# Shaping a minibinder for a NIPSNAP domain

A tryptophan, with its broad double ring, sits among histidines and charged residues on a helical stretch of our target, a NIPSNAP domain-containing protein from Actinomycetes. Strands and a loop complete the site.

The target's sequence is MTAYELRIYEAATGKMALLKDALRELAAPLMAEYGMRIAGLWSTTDDRVLYWVVEHHGTGDPDANWHGFHEDPRWTKGLAERTKGDSFVAGTQSIPLAGVAGFPPW

The starting binder, a 69-residue minibinder, is SSSSLKREIIALAEELRDLLEERKESASEEEYEIMLPALEYALSWGIGMTPKERISYLKRKIKKLKKLQ

Modelled complex:
Amino acid sequence: MTAYELRIYEAATGKMALLKDALRELAAPLMAEYGMRIAGLWSTTDDRVLYWVVEHHGTGDPDANWHGFHEDPRWTKGLAERTKGDSFVAGTQSIPLAGVAGFPPW
Amino acid sequence: SSSSLKREIIALAEELRDLLEERKESASEEEYEIMLPALEYALSWGIGMTPKERISYLKRKIKKLKKLQ
């Protein structure tokens, strides 16, 4: 079963480019190993907030997929090397999503 | 609420820090090299975690350290 979630990330001041780079270069490839695909990623036009949709494959259990991802040293060490103690985000939120019949997921 | 979750995260992070200090003589150097970045990751509001995910993550690390003696 495929599950979806909308993640809403407020970038920390001055960190949006670094946040996007970390998602593109580090998170996305590793997420794929844990059954997760970024189905879409948008920023607000003022470039302060990211809205992105994660598609969960395999078991489709978002909690299990994120659990494995967060335990992977390639992610935790790679992120630590990039942030050097300065978070790229000021806030995060996730909203579970269901597909609507007649509208294919992208 | 978001402030309630933030207070819980801070309390868990403090507990984890205390356990690391208590265990520093018995934990392996490798375990410290993994656990200290994990604490920093959890406290830095890392880009992969929501507040609930952060709480779950911290609880797992605390449980792991309690098993080490």
């Amino acid at each position: 079963m495929t599950a979806y979630e909308l993640r809403i990330y407020e970038a920390a001041t001055g960190k949006m480019a670094l946040l996007k780079d970390a998602l593109r270069e580090l998170a996305a490839p590793l997420m794929a190993e844990y059954g997760m695909r970024i189905a879409g990623l948008w920023s607000t036009t003022d470039d302060r907030v990211l809205y992105w949709v994660v598609e969960h494959h395999g078991t489709g259990d978002p909690d299990a997929n994120w659990h494995g991802f967060h335990e992977d040293p390639r992610w935790t060490k790679g992120l630590a090397e990039r942030t050097k103690g300065d978070s790229f985000v000021a806030g995060t939120q996730s909203i579970p999503l269901a597909g609507v019949a007649g509208f294919p997921p992208w | 609420s978001s402030s309630s979750l933030k207070r819980e995260i801070i309390a868990l992070a403090e507990e984890l820090r205390d356990l690391l200090e208590e265990r520093k003589e018995s934990a392996s150097e490798e375990e410290y090299e993994i656990m200290l970045p994990a604490l920093e990751y959890a406290l830095s509001w890392g880009i992969g975690m929501t507040p609930k995910e952060r709480i779950s993550y911290l609880k797992r690390k605390i449980k792991k350290l309690k098993k080490l003696q």

Every structure and outcome here is computed, and nothing has been measured. Each design edits the working design, the best binder so far. At the outset, the binder has no reliably predicted position on the target.

## The binder's second and third helices

After Tyr41Phe and Tyr57Gln, does the binder hold the target more or less avidly? Less avidly, the prediction says. Helix 2 loses a hydroxyl and helix 3 an aromatic ring, but neither version docks convincingly, so contacts cannot tell us why.

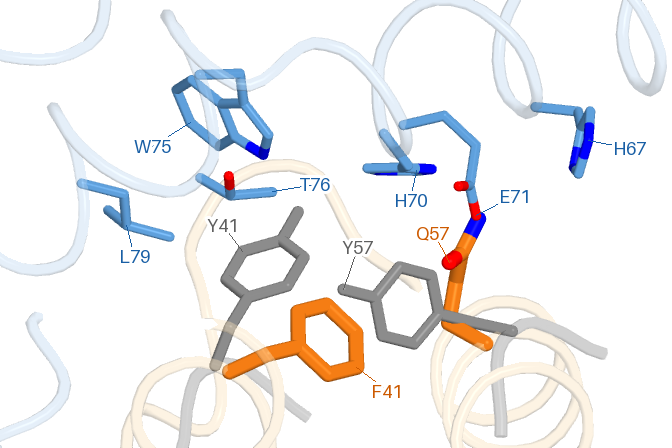
Tyr41Phe and Tyr57Gln near target His67, His70, Glu71 and Trp75, with old side chains gray, new ones orange and target residues blue. Each close-up shows one of several predicted models, with close polar atoms joined by dashes; the description keeps to bonds found in a majority of the models.

Suppose someone claims that Glu53Ser with Arg60Tyr makes a better binder. Would you agree? The prediction disagrees: it binds worse. Two charges leave helix 3 and the placement stays uncertain, so we keep the starting sequence.

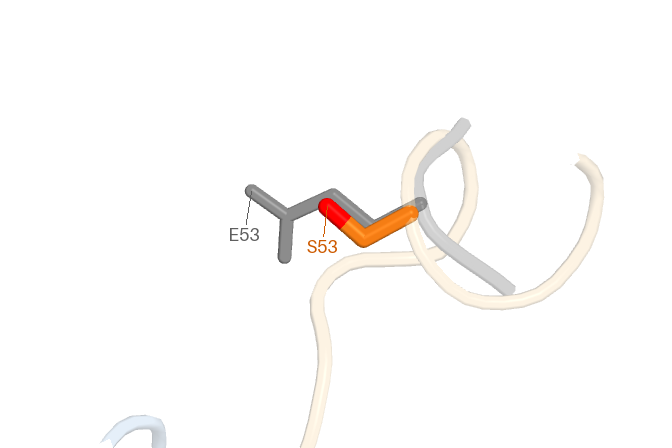
Glu53Ser, with the old binder laid onto the new pose and no target residue close enough to draw.

Should Ile34Asn with Arg60Tyr bind worse than the working design? No, it is predicted to bind better, and both edits are kept. The binder now settles into place, with Tyr60 lying against the target's His67 and Glu71 and hydrogen-bonding to that glutamate. Asn34, in helix 2, makes no lasting contact. Tyr60 looks useful, although it was not enough alongside Glu53Ser.

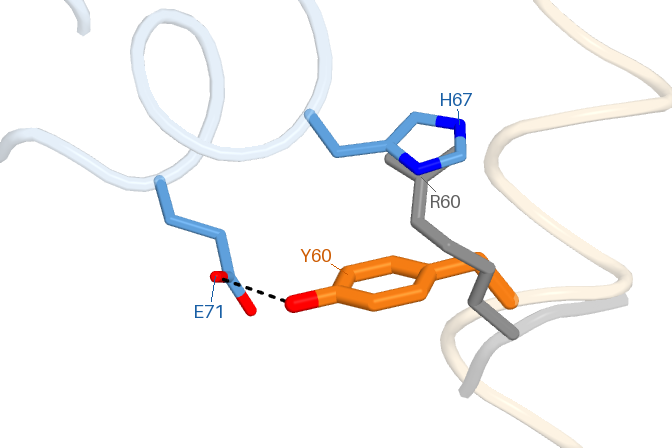
Arg60Tyr beside target His67 and Glu71, with the old binder laid onto the new pose.

Do Glu53Ile and Lys61Glu tighten or loosen binding? They are predicted to loosen it greatly. In helix 3, Glu53 had a salt bridge to the target's Arg7, despite the like charge of target Glu5 nearby, and Lys61 had one to target Glu71. With both partners replaced, the binder has no dependable placement, and either edit could be responsible.

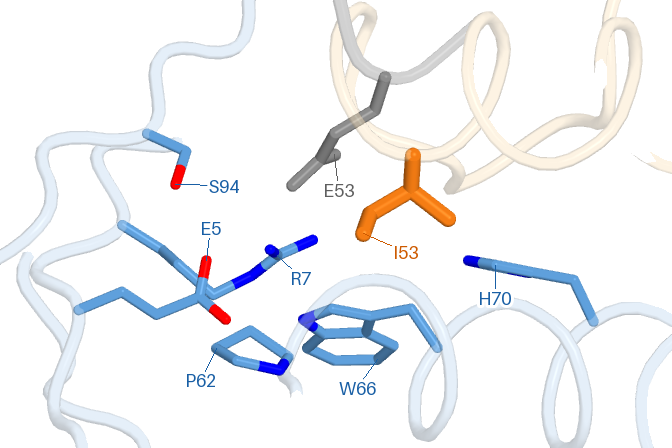
Glu53Ile among target Glu5, Arg7, Trp66 and His70.

## Helix 2, the loop and the start of helix 3

Is it fair to claim that Tyr41Phe, Ile47Glu and Lys52Arg improve the binder? Yes, predicted binding improves, and all three carry forward. Phe41 still rests on the target's His70 and Thr76, giving up the tyrosine's hydrogen bonds to His70 and Trp75. In the loop, Glu47 keeps isoleucine's contact with target Leu79, adds Ser87 and hydrogen-bonds to the Phe88 backbone. Arg52 forms a salt bridge with target Asp63 that lysine did not. Binder Met49 loses its backbone hydrogen bond to target Thr92. No single edit can take the credit.

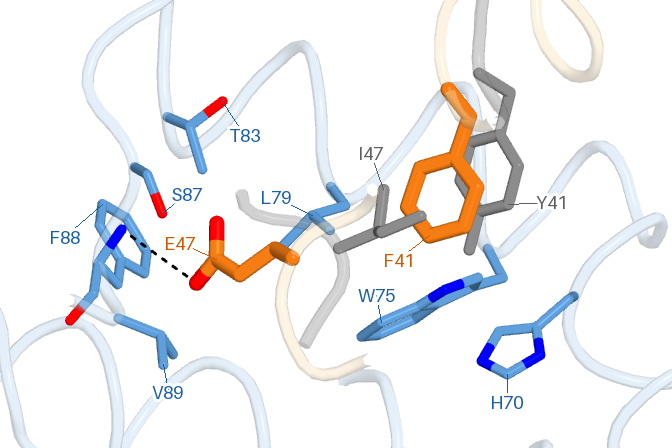
Tyr41Phe and Ile47Glu near target His70, Trp75, Leu79, Ser87 and Phe88.

Would you expect Pro37Asp to bind worse? No, it is modelled as about the same, and is set aside. The proline in helix 2 leaned on the target's Lys77, whereas aspartate only grazes it. Binder Met49 regains its bond to target Thr92, with no evident net benefit.

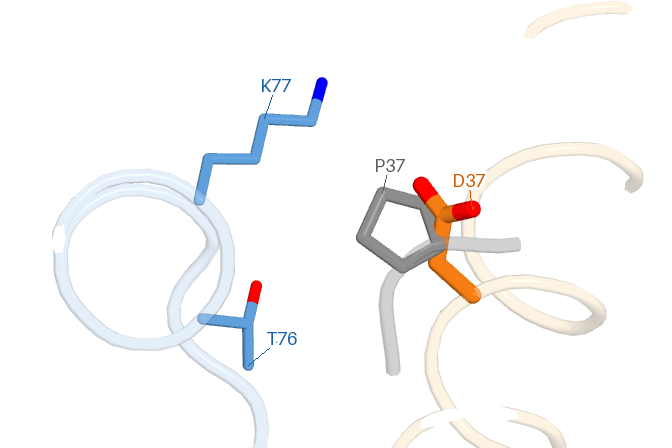
Pro37Asp beside target Thr76 and Lys77.

With Pro37Gln, Arg52Glu and Tyr57Phe, is binding stronger or weaker? Apparently neither in the prediction, so the working design stands. Gln37 touches the target's Lys77 and hydrogen-bonds to Thr76, and the bond from binder Met49 to target Thr92 returns. Glu52 loses the bridge to target Asp63, while Phe57 covers target His67, His70 and Glu71 as tyrosine did. Gains and losses may cancel.

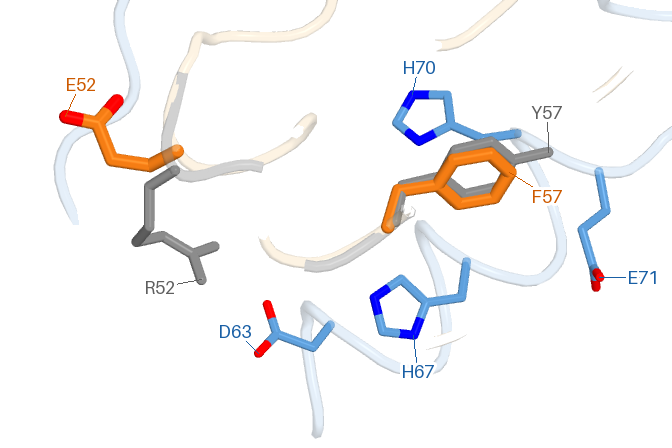
Tyr57Phe and Arg52Glu near target Asp63, His67, His70 and Glu71.

Would you agree that Glu53Lys makes a better binder? The prediction is that it binds far worse. Lysine might seem a good match for the target's Glu5, but it cannot replace the salt bridge to Arg7 and would probably repel that arginine. This edit alone leaves the binder without a convincing position, which suggests that the pairing with Arg7 anchors the interface.

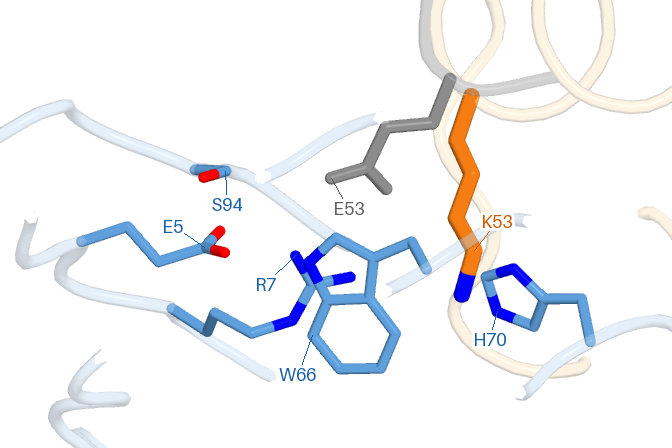
Glu53Lys near target Glu5 and Arg7, with the variant laid onto the earlier design's pose.

Should we expect weaker binding from Pro37Asp with Ala38Asn? No, the pair is predicted to bind better and joins the working design. Asp37 again only brushes the target's Lys77, but Asn38 reaches target Glu71, where alanine made no steady contact. Binder Gly46 also gains a backbone hydrogen bond to target Ser87. Since Pro37Asp alone changed little, Asn38 probably makes the difference, at least in this pairing.

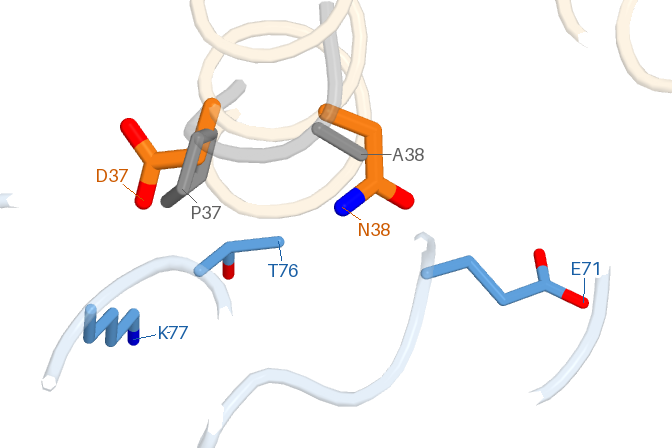
Pro37Asp and Ala38Asn near target Glu71, Thr76 and Lys77.

## Around the target's histidines and Leu79

After Tyr57Phe and Leu65Val, both in helix 3, is the grip firmer or looser? Firmer, by prediction, and both are kept. Phe57 lies on the same target His67, His70 and Glu71, so the hydroxyl seems dispensable. Position 65 has no regular contact before or after. Elsewhere, binder Asp37 now forms a salt bridge with target Lys77, though the edited residues' own contacts do not explain the gain.

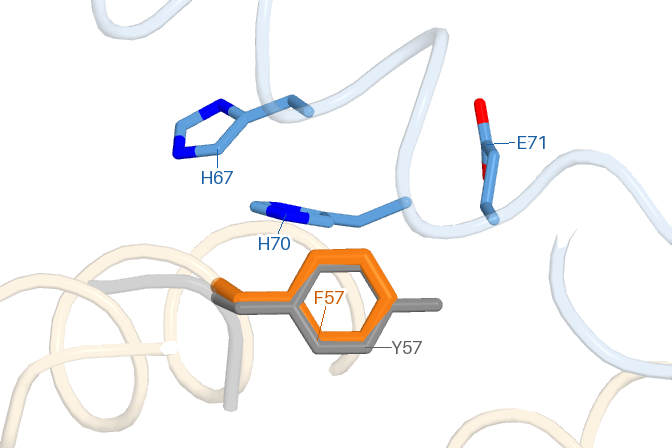
Tyr57Phe against target His67, His70 and Glu71.

Does the claim that Glu47Ser improves binding hold up? It does in the prediction, and serine stays. Glutamate pressed on the target's Leu79, while serine just skims Leu79 and Trp75, and binder Met49 recovers its backbone bond to target Thr92. A small, neutral residue may let the loop settle without holding a charge against a hydrophobic patch.

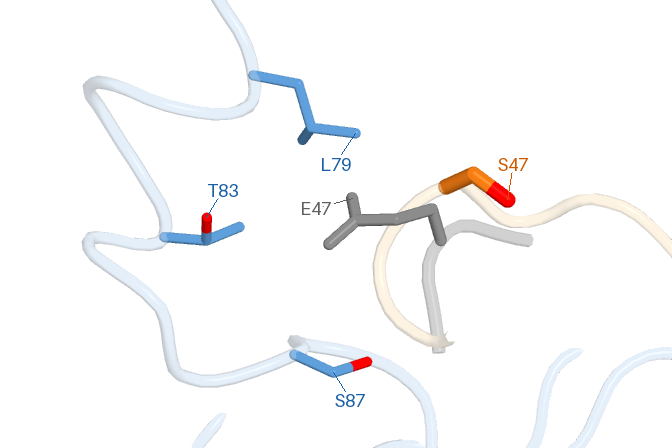
Glu47Ser near target Leu79, Thr83 and Ser87.

Should Asn38Glu with Arg52Lys bind worse than the working design? Yes, far worse in the model, so both are dropped. Glu38 hardly meets the target's Glu71, against which asparagine had nestled, plausibly because the two acids repel. Lys52 loses the bridge to target Asp63, and binder Ser56 loses its backbone hydrogen bond to target His67.

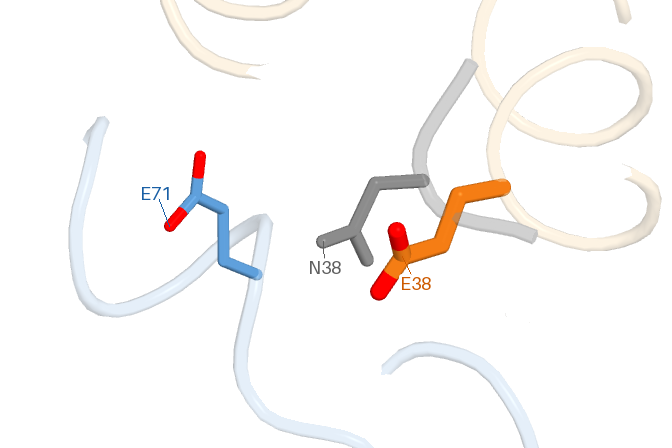
Asn38Glu beside target Glu71.

## The loop and helix 3 along the target's strands and helix

Do Gly48Ala and Lys64Val raise or lower affinity? They lower predicted affinity sharply. The backbone of Gly48 hydrogen-bonded to the target's Arg7 and Tyr9, and alanine keeps only Tyr9. Val64 abandons lysine's salt bridge to target Glu71. A new contact between binder Glu53 and target His70 does not compensate. The added methyl may crowd the loop, or the lost bridge may matter more.

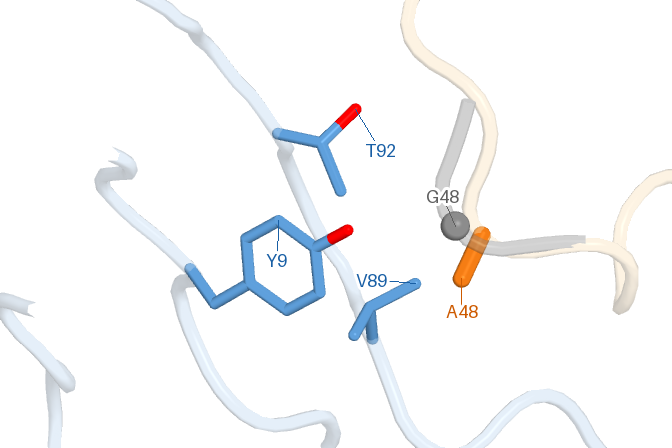
Gly48Ala near target Tyr9, Val89 and Thr92.

Would you accept that Gly46Arg, Met49Trp and Glu53Val make a better binder? The prediction says far worse. Gly46 lightly touched the target's Leu79 and Ser87, Met49 lay on His70 while bonding to Thr92, and Glu53 paired with Arg7. The variant has no trustworthy placement. The bulkier loop may not fit, but losing Glu53 could be enough.

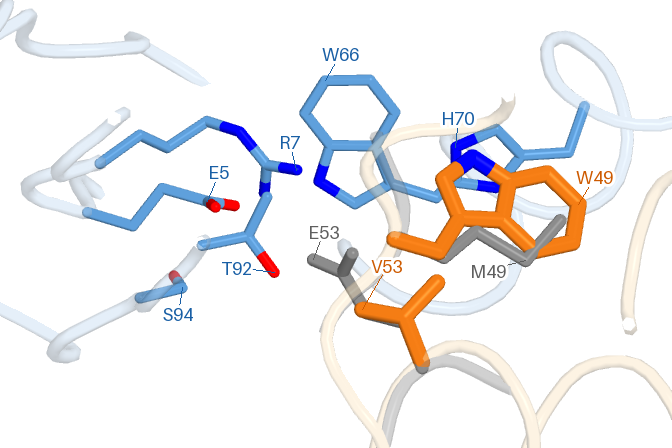
Glu53Val and Met49Trp near target Arg7, His70 and Thr92, with the variant laid onto the earlier design's pose.

## Helix 1 and the side chains facing the target's helices

Are Leu19Ala and Arg23Asn likely to weaken binding? No, computed binding is about the same, and they are not adopted. Both sit in helix 1, without steady target contact in either form. Binder Gly48 loses its bond to target Arg7 here too, so that loss alone seems unlikely to explain the result for Gly48Ala with Lys64Val.

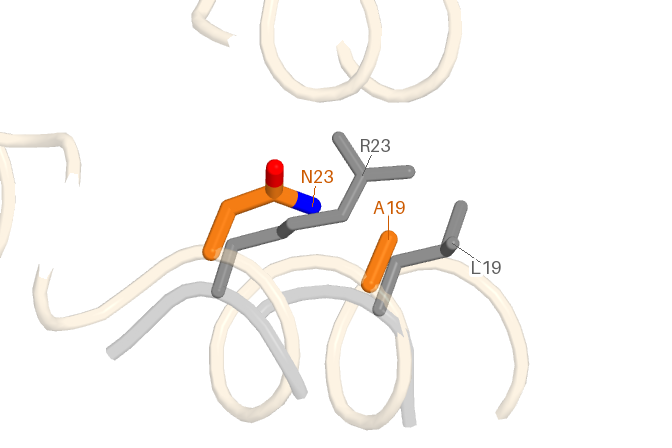
Leu19Ala and Arg23Asn, with no target residue close enough to draw.

After Asn38Val and Pro51Leu, does the binder bind more or less avidly? Less avidly, it is predicted. Val38 still meets the target's Glu71, but offers the acid a nonpolar surface. Position 51 makes no lasting contact either way, yet its proline may shape the start of helix 3, and nearby Met49 loses its bond to target Thr92. Either edit could be at fault.

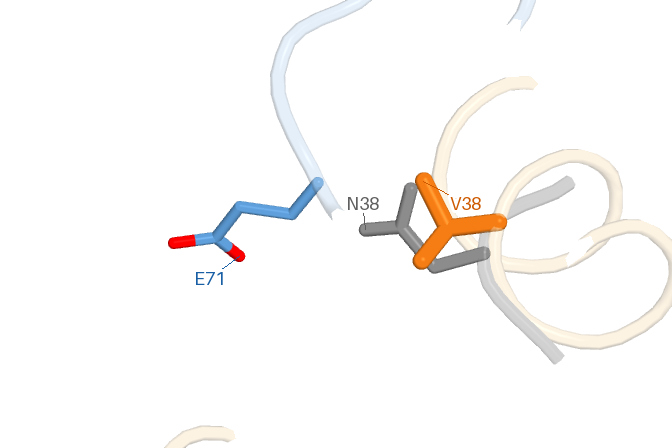
Asn38Val beside target Glu71.

Someone claims that Phe41Leu with Arg52Lys binds better; are they on firm ground? Not by the prediction, which finds it about equal, so nothing changes. Phe41 spans the target's Trp75, Thr76 and Leu79, while leucine sits on His70 and Thr76. Lys52 again gives up target Asp63. That loss seems tolerable, which points to Glu38 as the likelier trouble in the earlier pair.

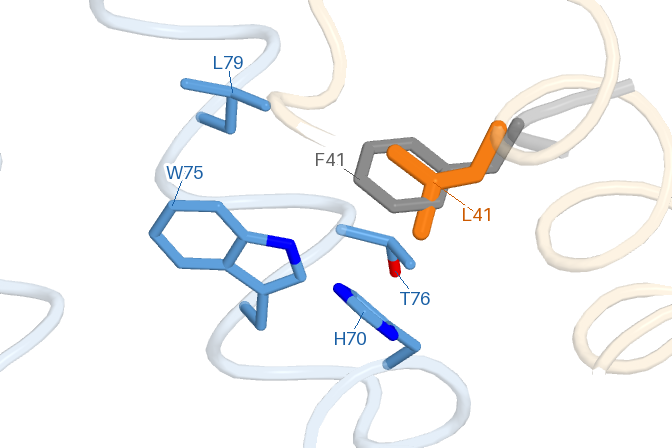
Phe41Leu among target His70, Trp75, Thr76 and Leu79.

Should Leu5Met with Ser47Asp bind worse than the working design? Yes, worse in the prediction. Position 5, in helix 1, stays clear of the target, while Asp47 only skims target Leu79 and loses serine's slight contact with Trp75. An acid by this hydrophobic patch may be unwelcome, as the move from glutamate to serine suggested, although Leu5Met could contribute.

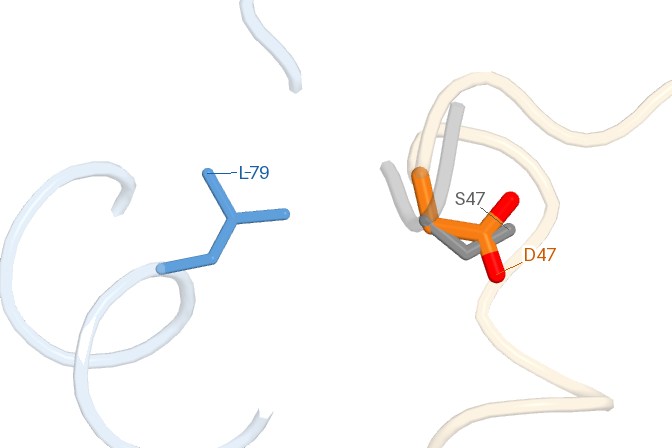
Ser47Asp beside target Leu79.

## What this target wants

The best design is the one completed by Glu47Ser, which also carries Ile34Asn, Pro37Asp, Ala38Asn, Tyr41Phe, Lys52Arg, Tyr57Phe, Arg60Tyr and Leu65Val. It is predicted to bind far better than the start, with a confidently modelled interface.

Its sequence is SSSSLKREIIALAEELRDLLEERKESASEEEYENMLDNLEFALSWGSGMTPRERISFLKYKIKKVKKLQ

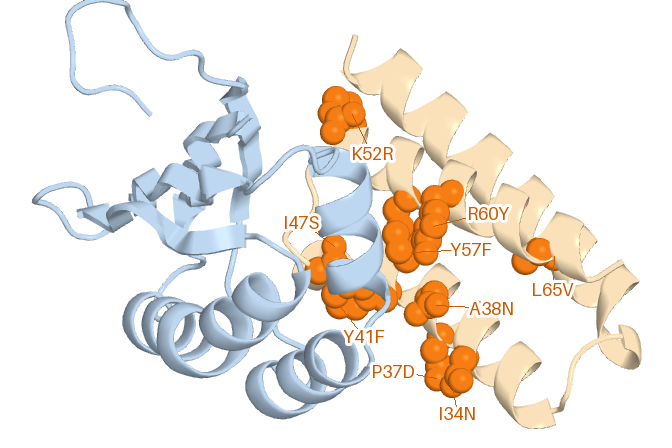
The whole final complex, with the target pale blue, the binder pale orange and side chains that differ from the start as orange spheres.

The predictions most clearly favor glutamate at binder position 53, paired with the target's Arg7, since every design that replaces it fares worse. They also favor aromatic rings at binder positions 57 and 60, over target His67 and Glu71, with binder Ser56 hydrogen-bonding to His67. Target Glu71 seems best served by lysines at binder positions 61 and 64 and a neutral, polar asparagine at 38, though these were never changed singly.

In the binder's loop, the predictions favor a small, neutral serine at 47, with Gly48 and Met49 offering backbone hydrogen bonds to the target's strands and Thr50 resting on target Thr92 and Gln93. Binder position 41 suits a hydrophobic side chain near target Thr76, either phenylalanine or apparently leucine. Binder Arg52 reaches target Asp63 but looks optional.

Above all, the predictions argue against a positive charge at binder position 53. More tentatively, they discourage an acid at 38 or 47, added bulk in the loop, and removal of the lysines that face the target's Glu71.